Target, a UTRA domain-containing protein from Leptospira: MGHLVEGSTFSIHDSHSEYESLVNPGEEFEFHPWLASRIRDRIGMPDSILRLQEISCDEASCPVTETRVEVLRGQTLEPLYLFRFGRRKEQISKLDFQLSFERQKKLS

Starting binder, a 120-residue nanobody (VHH): EVQLVESGGGVVQPGGSLRLSCAASGFTLRFYSMYWYRQAAGIERELIARIFSNGETNYVDSVKGRFTISRDNSENTMYLQMNSLRAEDTGLYYCAKEHLRRGGPPTLIWGQGTLVTVSS

Co-folded model of the target and the binder:
């Protein structure tokens, strides 16, 4: 019986967020000329808030960066879609985008 | 071991204020997105506020301008300042932590909740 806390007894093994940015409807990320607009167009949600993170494996240097973009429902802040890229946020290519979307599942 | 403990709930009159606390242990709070949810009787939990690791905040429309989420890194504690409380704010308030895993969707780790009752 894990009684140290009334809440969760989860492991502390978490990935670490290196960078985070949010953009409101109609905004692009400052570092990428088309990513926000393509995401909104592909999923048909021009009014979405997008949340971008770059994450790494641990405290030690990680050779592979994962960039994630969550599509959030504005009023409820509910995450609806997750796009994942094996690239730094500035270097996401059109091919990376195509491959990510083909594997994306609706979160809700 | 990740633990979240809410406190500060109570009974308050309409128009009053309360400050909720979420004491975190087992992780460094400021590196993660943190959330406040609430649950009224017979209703699903609803997200009301979040603070991202970069310090930016989001609120649902029903609490904007009345509630303020914040954190204190030195105490590893998140807060929810609730002003201009209304009867419809009555419910059980939970804090939650973003749980990040490589190769999978993010999930949430929950506290036990603290009860807020707004009644005249």
């Amino acid at each position: 019986m894990g009684h140290l806390v009334e809440g969760s007894t989860f492991s502390i093994h978490d990935s670490h967020s290196e960078y985070e940015s949010l953009v409101n409807p109609g905004e692009e990320f400052e570092f990428h000329p088309w990513l926000a607009s393509r995401i909104r167009d592909r999923i048909g949600m021009p009014d979405s808030i997008l949340r971008l993170q770059e994450i790494s494996c641990d405290e030690a240097s990680c050779p592979v960066t994962e960039t994630r973009v969550e599509v959030l429902r504005g009023q409820t802040l509910e995450p609806l879609y997750l796009f994942r890229f094996g690239r730094r946020k500035e270097q996401i290519s059109k091919l990376d985008f195509q491959l990510s979307f083909e594997r994306q599942k609706k979160l809700s | 071991e990740v633990q979240l403990v809410e406190s500060g709930g109570g009974v308050v009159q309409p128009g009053g204020s309360l400050r909720l606390s979420c004491a975190a242990s087992g992780f460094t709070l400021r590196f993660y997105s943190m959330y406040w949810y609430r649950q009224a009787a017979g209703i699903e939990r609803e997200l009301i506020a979040r603070i991202f690791s970069n310090g930016e905040t989001n609120y649902v429309d029903s609490v904007k301008g009345r509630f303020t989420i914040s954190r204190d890194n030195s105490e590893n504690t998140m807060y929810l300042q609730m002003n201009s409380l209304r009867a419809e704010d009555t419910g059980l308030y939970y804090c939650a932590k973003e749980h990040l895993r490589r190769g999978g969707p993010p999930t949430l780790i929950w506290g036990q909740g603290t009860l807020v009752t707004v009644s005249s």

The site lies mostly on target strands. It includes the stretch S15–S17, charged residues such as E20, R51, E66, R68, E70 and R84, and nonpolar ones such as L22, I49, I55 and L82. Adjoining loops contribute H13, D14, C62, V64 and Q75–P79, among others. Residues are numbered sequentially along each chain, not by an antibody scheme.

All structures and effects on binding are computed, and none is measured. Each candidate is made from the best design so far, called the reference, and is compared with it.

## Candidate 1: G104E

G104 lies in CDR3 of the starting binder, which cannot be placed reliably on the target, so its contacts are unknown. The predicted effect of G104E is to strengthen binding, and the mutation is carried forward.

The backbone of E104 hydrogen-bonds to target R68. This bond does not require a glutamate side chain, so the benefit may come from replacing a flexible glycine and restricting the shape of the loop.

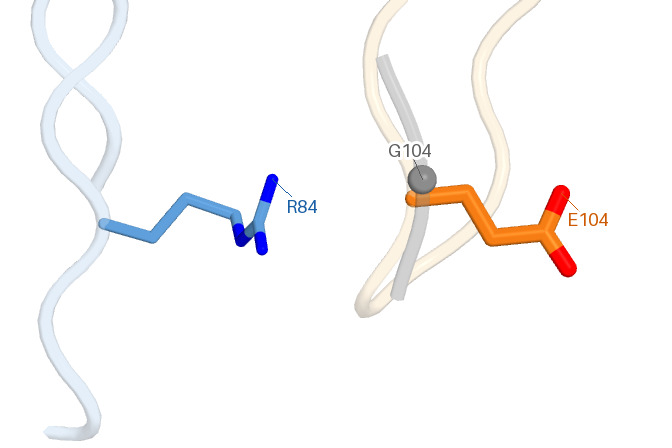
G104E beside target R84, with the old side chain in gray, the new one in orange and the target in blue. Throughout, dashed lines are the polar contacts of just the one model drawn; the text follows the consensus of the predictions, so the two can differ.

## Candidate 2: L100Y

In CDR3, L100 rests against target S15 and H16, and its backbone hydrogen-bonds to D14 and the main chain of S15. When L100Y is modeled, the complex is strongly destabilized, and the reference stands.

The variant has no dependable placement from which to read contacts. A rigid phenol ring may be too bulky where the two backbones approach so closely.

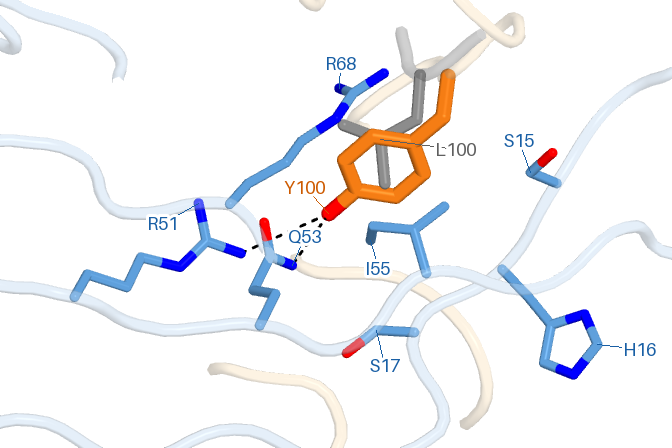
L100Y among target S15, H16, S17, R51, Q53, I55 and R68.

## Candidate 3: E98S

E98, also in CDR3, forms a salt bridge with target R51 and a hydrogen bond with Q53. For E98S, the prediction is greatly reduced binding, so glutamate stays.

The binding geometry becomes uncertain. Serine is shorter and uncharged, and it probably can neither compensate the charge of target R51 nor reach Q53.

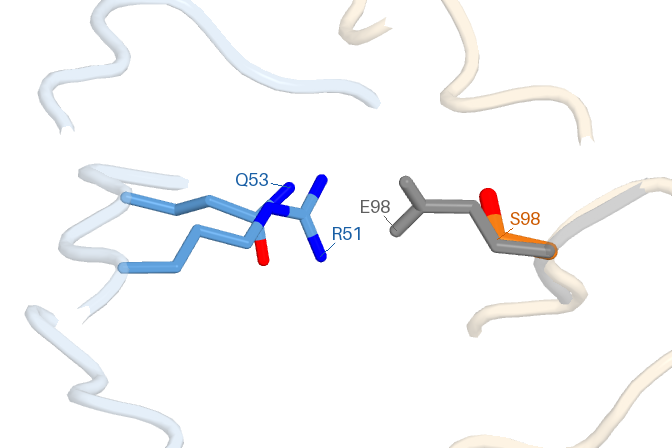
E98S superimposed on the reference pose, with target R51 and Q53.

## Candidate 4: N58L

N58 in CDR2 lies against target L77. In the N58L variant, the predicted interaction with the target is greatly strengthened, and this candidate becomes the reference.

L58 retains target L77 and also reaches L22 and I49. Leucine likely suits this nonpolar patch because it covers the surface without burying a polar amide. Elsewhere, binder F31 gains a main-chain hydrogen bond with target S17, and binder V60 meets target L77.

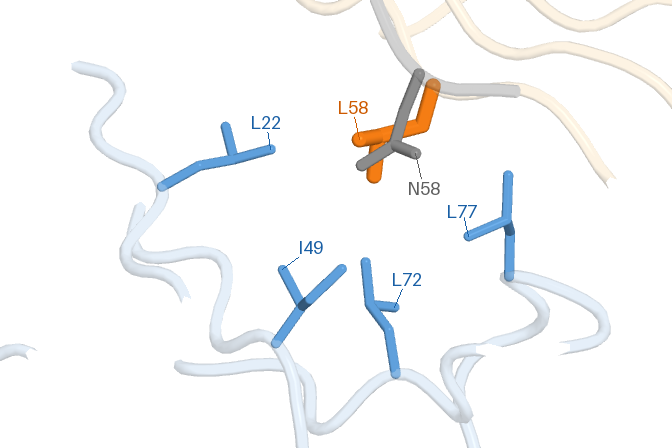
N58L with target L22, I49, L72 and L77.

## Candidate 5: L100F

Phenylalanine replaces the CDR3 leucine that contacts target D14, S15 and H16. What L100F does to computed binding is weaken it sharply, and leucine is retained.

F100 keeps the main-chain bond with target S15 and packs against S15, H16, I55 and R68. However, its bond to D14 is absent, as is the one between binder F31 and target S17. Since phenylalanine and tyrosine both fare poorly, the ring is a likelier cause than the tyrosine hydroxyl.

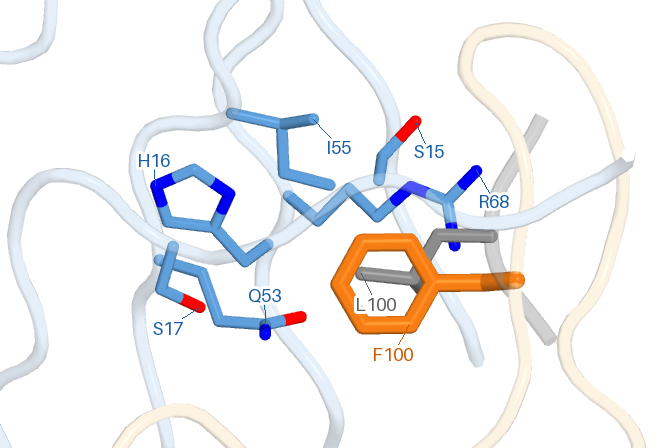
L100F among target S15, H16, S17, Q53, I55 and R68.

## Candidate 6: P106R

P106 in CDR3 only grazes target R68, E70 and L82. Modeling P106R gives a less stable complex, and the mutation is dropped.

Arginine brushes the same residues and target P79 without forming a salt bridge to E70. These contacts explain little, although losing the rigidity of proline or adding positive charge near target R68 could be costly.

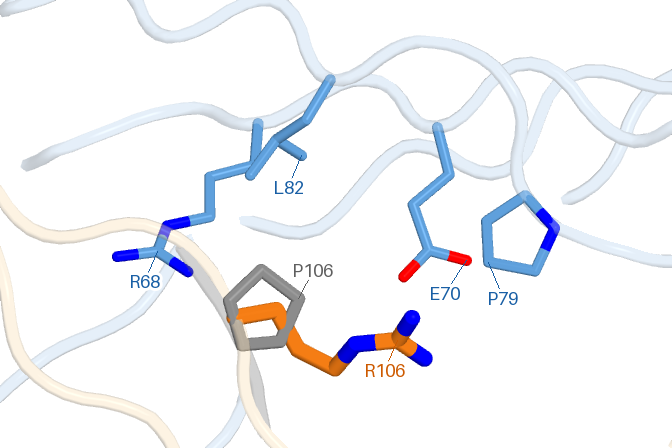
P106R with target R68, E70, P79 and L82.

## Candidate 7: Y32I

Y32 in CDR1 lies along target D14, S15 and H16 and hydrogen-bonds to the S15 backbone. In the Y32I variant, the modeled interaction is weakened, so tyrosine remains.

I32 keeps only a marginal contact with target S15. The shorter, branched side chain apparently cannot replace either the surface of the ring or its hydroxyl.

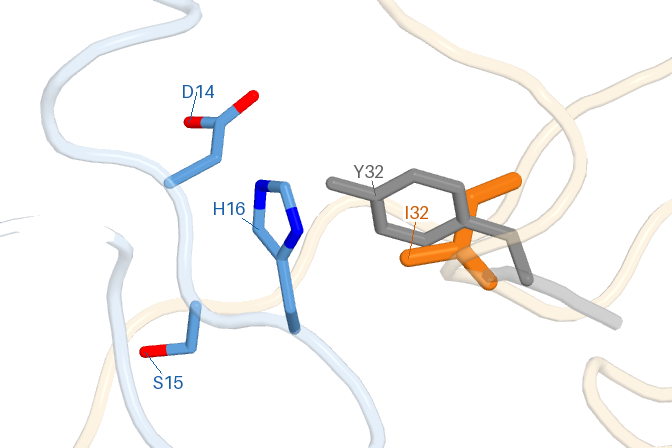
Y32I beside target D14, S15 and H16.

## Candidate 8: N54R

N54 in CDR2 sits against target E20. The expected effect of N54R is to weaken binding severely, and the reference is unchanged.

R54 still touches target E20 and adds a hydrogen bond from its own backbone, but no salt bridge forms. Binder Y37 and F52 gain contacts with target E78 and L72, respectively, while binder F31 loses target H16 and S17, and binder V60 loses T76. This pattern suggests that the mutation shifts the binder at the expense of CDR1.

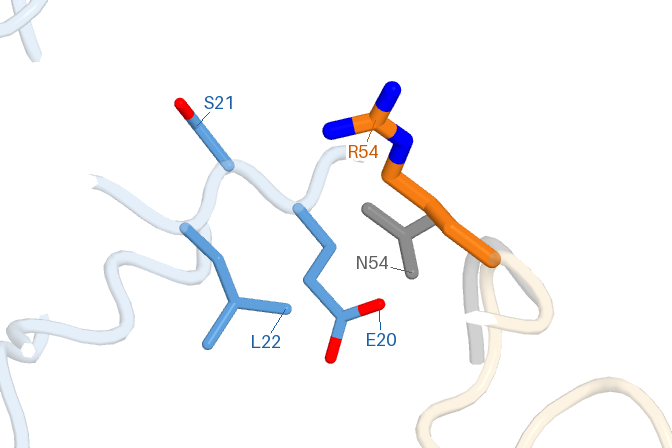
N54R with target E20, S21 and L22.

## Candidate 9: P105D

P105 in CDR3 makes only glancing contact with target R68, L82 and L107. When P105D is modeled, the complex is stabilized, and the mutation joins G104E and N58L in the reference.

D105 forms a salt bridge with target R84. The backbones of binder R102 and E104 also gain hydrogen bonds to target S15 and R84, respectively. The charge pair probably anchors this part of the loop and helps its neighbors settle.

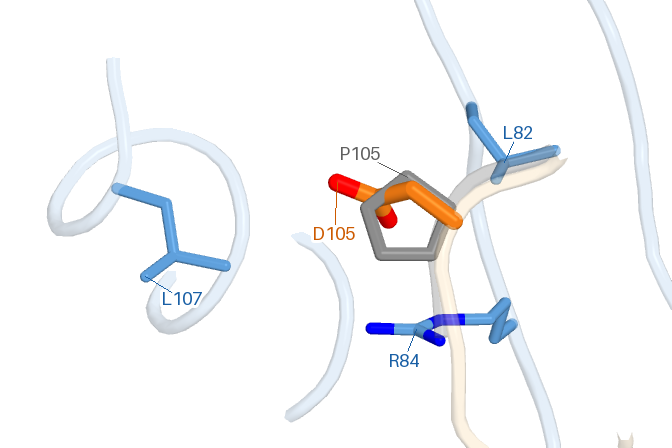
P105D with target L82, R84 and L107.

## Candidate 10: R102Q

R102 in CDR3 stretches across target C57, C62, V64 and E66, with its backbone bonded to S15. For R102Q, the prediction is essentially unchanged binding, and the mutation is not adopted.

Q102 contacts target I55, C57 and V64 and hydrogen-bonds to the backbones of H13 and V64. Binder Y35, L108 and W110 gain contacts at the target's C-terminus. The even outcome suggests that position 102 does not need a positive charge.

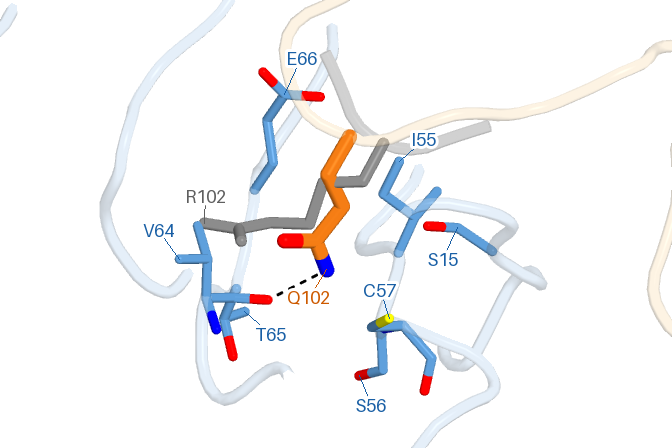
R102Q among target S15, I55, S56, C57, V64, T65 and E66.

## Candidate 11: N54S

Serine shortens the CDR2 residue that packs against target E20. In the N54S variant, the computed interaction is weakened, and asparagine is kept.

S54 hydrogen-bonds to target E20 through both side chain and backbone, and binder S33, F52 and S53 gain contacts. However, the packing of position 54 against E20 is lost, as is that of binder L58 against target L22. With both a larger and a smaller residue disfavored, asparagine may best preserve the seating of CDR2.

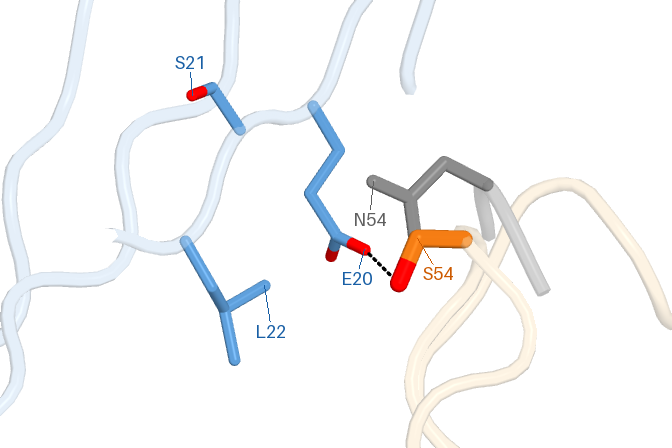
N54S with target E20, S21 and L22.

## Candidate 12: F31K

F31 in CDR1 leans on target H16 and shares a main-chain hydrogen bond with S17. What F31K does to predicted binding is leave it about as it is, so the reference keeps phenylalanine.

K31 preserves both interactions, and binder E56 now rests against target L22. The aliphatic part of lysine can apparently stand in for the ring, and the backbone bond needs no aromatic side chain.

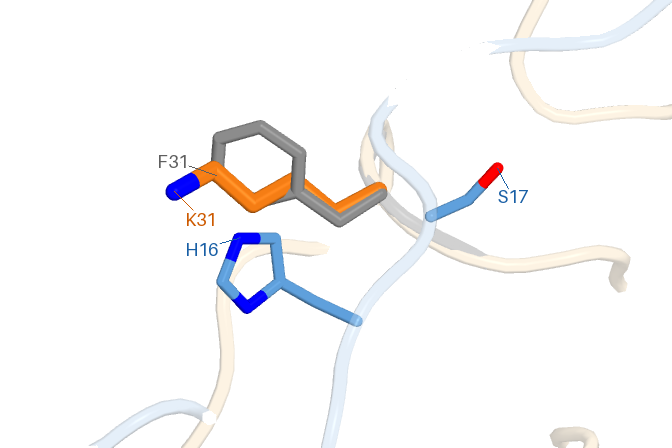
F31K beside target H16 and S17.

## Candidate 13: R101S

R101 in CDR3 contacts target H13, forms a salt bridge with D14 and bonds through its backbone to R68. With R101S modeled, the complex is destabilized, and arginine stays.

S101 retains only the backbone bond. Binder K97 pairs with target D14 instead and CDR2 gains bonds to target E20, but binder S53 and R102 lose their bonds to target S17 and S15. The new contacts seem not to make up for the reach and charge of arginine.

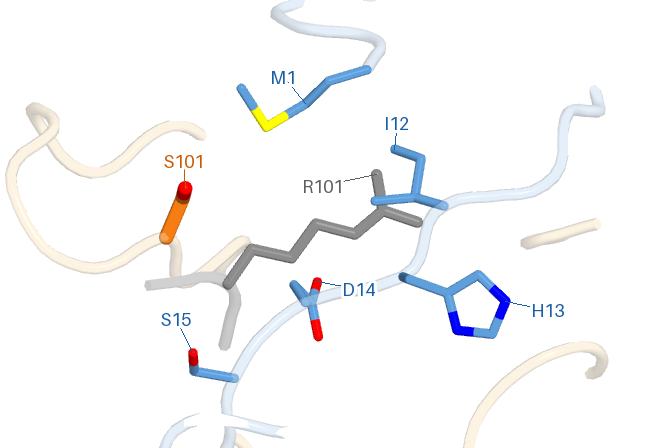
R101S with target M1, I12, H13, D14 and S15.

## Candidate 14: L100Q

In the current reference, L100 packs against target S15, H16 and Q53 and pairs with the S15 backbone. The prediction for L100Q is reduced binding, and the mutation is set aside.

Q100 keeps the backbone pairing and adds hydrogen bonds to target D14 and R68, but loses the packing. Among other shifts, the salt bridge from binder R101 to target D14 and the bond from binder Y32 to target S15 disappear. Polar contacts appear to be a poor substitute for the nonpolar fit of leucine.

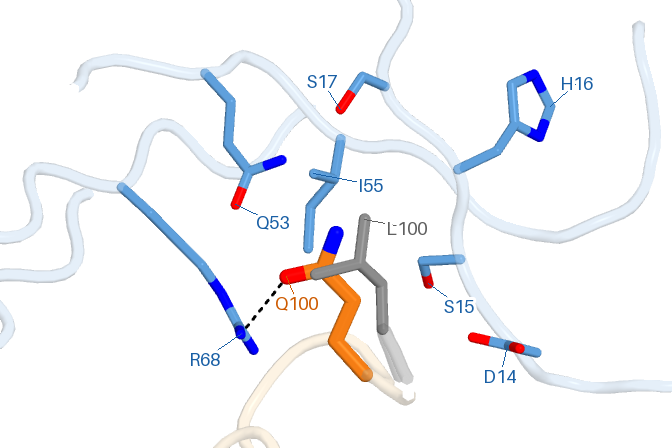
L100Q among target D14, S15, H16, S17, Q53, I55 and R68.

## Candidate 15: L100Y

Tyrosine again replaces the leucine beside target S15, H16 and Q53, now with N58L and P105D present. In this L100Y variant, the predicted interaction is greatly weakened, and the reference holds.

This time the complex can be placed. Y100 keeps the backbone pairing, contacts target S15, H16, I55 and R68, and hydrogen-bonds to S17 and Q53. Despite some gains elsewhere, binder S53 loses its bond to target S17 and binder R101 its salt bridge to D14. The ring probably fits only by disturbing its neighbors.

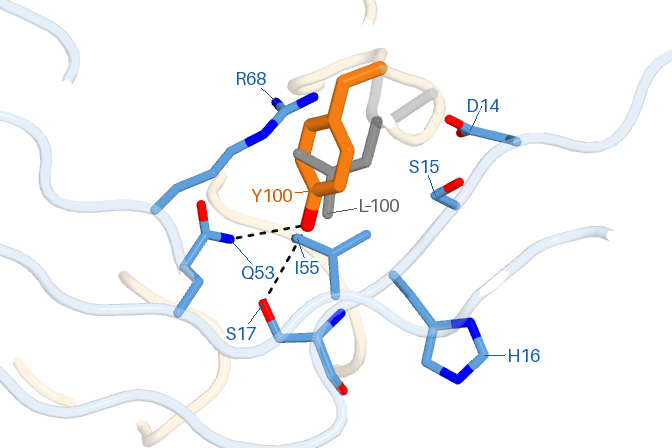
L100Y among target D14, S15, H16, S17, Q53, I55 and R68.

## Candidate 16: R102M

Methionine replaces the CDR3 arginine lying over target C57, C62, V64 and E66. The computed effect of R102M is to leave binding much the same, and arginine is retained.

M102 packs along target I55–C57 and V64–E66, and its backbone bonds to H13 and S15, while binder G103 loses its bond to target E66. As with glutamine, a long, flexible side chain seems sufficient.

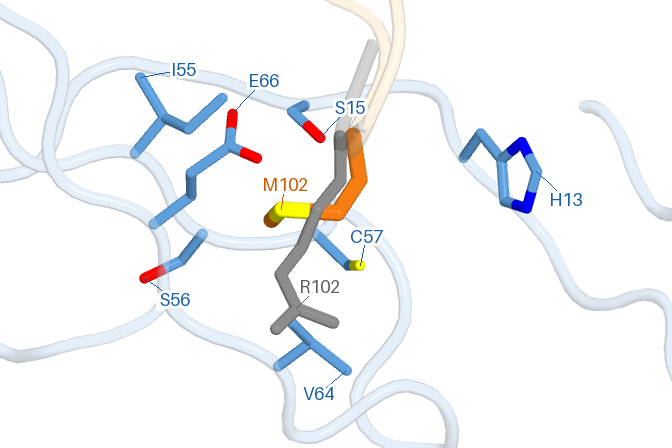
R102M among target H13, S15, I55, S56, C57, V64 and E66.

## Candidate 17: E56N

E56 in CDR2 only just reaches target L22. When E56N is modeled, the complex is strongly destabilized, and the mutation is discarded.

N56 touches L22 just as lightly, so local contacts do not explain the result. Binder F31 and S53 lose their bonds to target S17, and binder L58 leaves target L22, although new interactions form with target E20 and D14. An indirect change in how the binder sits is plausible.

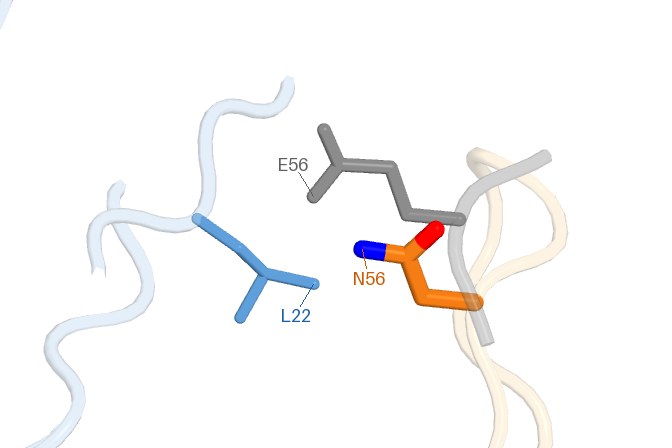
E56N beside target L22.

## Candidate 18: E98Y

E98 in CDR3 pairs with target R51 and hydrogen-bonds to Q53, while lying near the like charge of target E70. For E98Y, the prediction is far weaker binding, and glutamate is kept.

No reliable arrangement of the complex emerges. Serine and tyrosine differ greatly in size yet share this result, which suggests that the carboxylate is worth more than any repulsion from E70 costs.

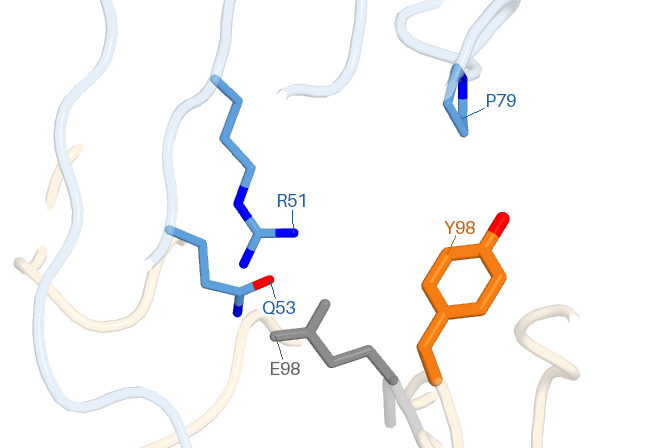
E98Y superimposed on the reference pose, with target R51, Q53 and P79.

## Best design and target preferences

The best design is candidate 9, which carries G104E, N58L and P105D. It is predicted to bind far better than the starting binder, and its interface is modeled with confidence.

Its sequence is: EVQLVESGGGVVQPGGSLRLSCAASGFTLRFYSMYWYRQAAGIERELIARIFSNGETLYVDSVKGRFTISRDNSENTMYLQMNSLRAEDTGLYYCAKEHLRRGEDPTLIWGQGTLVTVSS

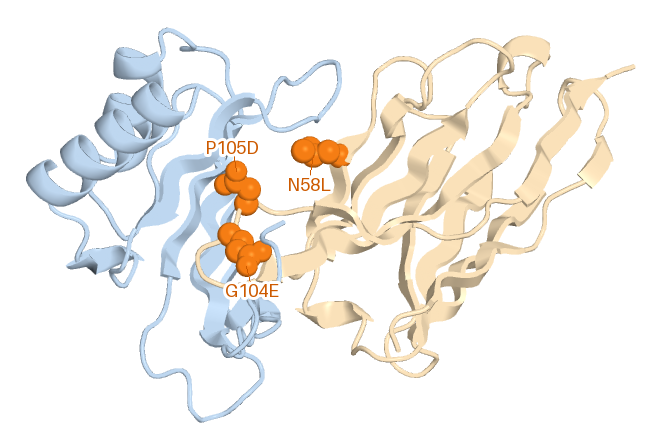
The whole final complex, with the target in pale blue, the binder in pale orange and the side chains that differ from the start as orange spheres.

The predictions favor a binder whose CDR3 complements the target's charges, with E98 facing target R51, R101 facing D14 and D105 facing R84. Glutamate is preferred to glycine at binder position 104, perhaps for loop shape. Leucine is favored at position 58, against target L22, I49 and L77, and at position 100, where it joins binder Y32 along target S15 and H16. Binder R50, F52 and S53 and framework L47 and V60 also line the modeled interface, but their preferences are untested.

Binder position 31 tolerates lysine, and position 102 tolerates glutamine or methionine. The predictions disfavor removing the charge of E98 or R101, placing an aromatic ring or glutamine at 100, and shortening Y32 to isoleucine. They also favor keeping N54, E56 and P106 despite their modest contacts. Added contacts alone are a poor guide, since several candidates that gain them also loosen the hold on target D14–S17 or L22 and are predicted to bind less well.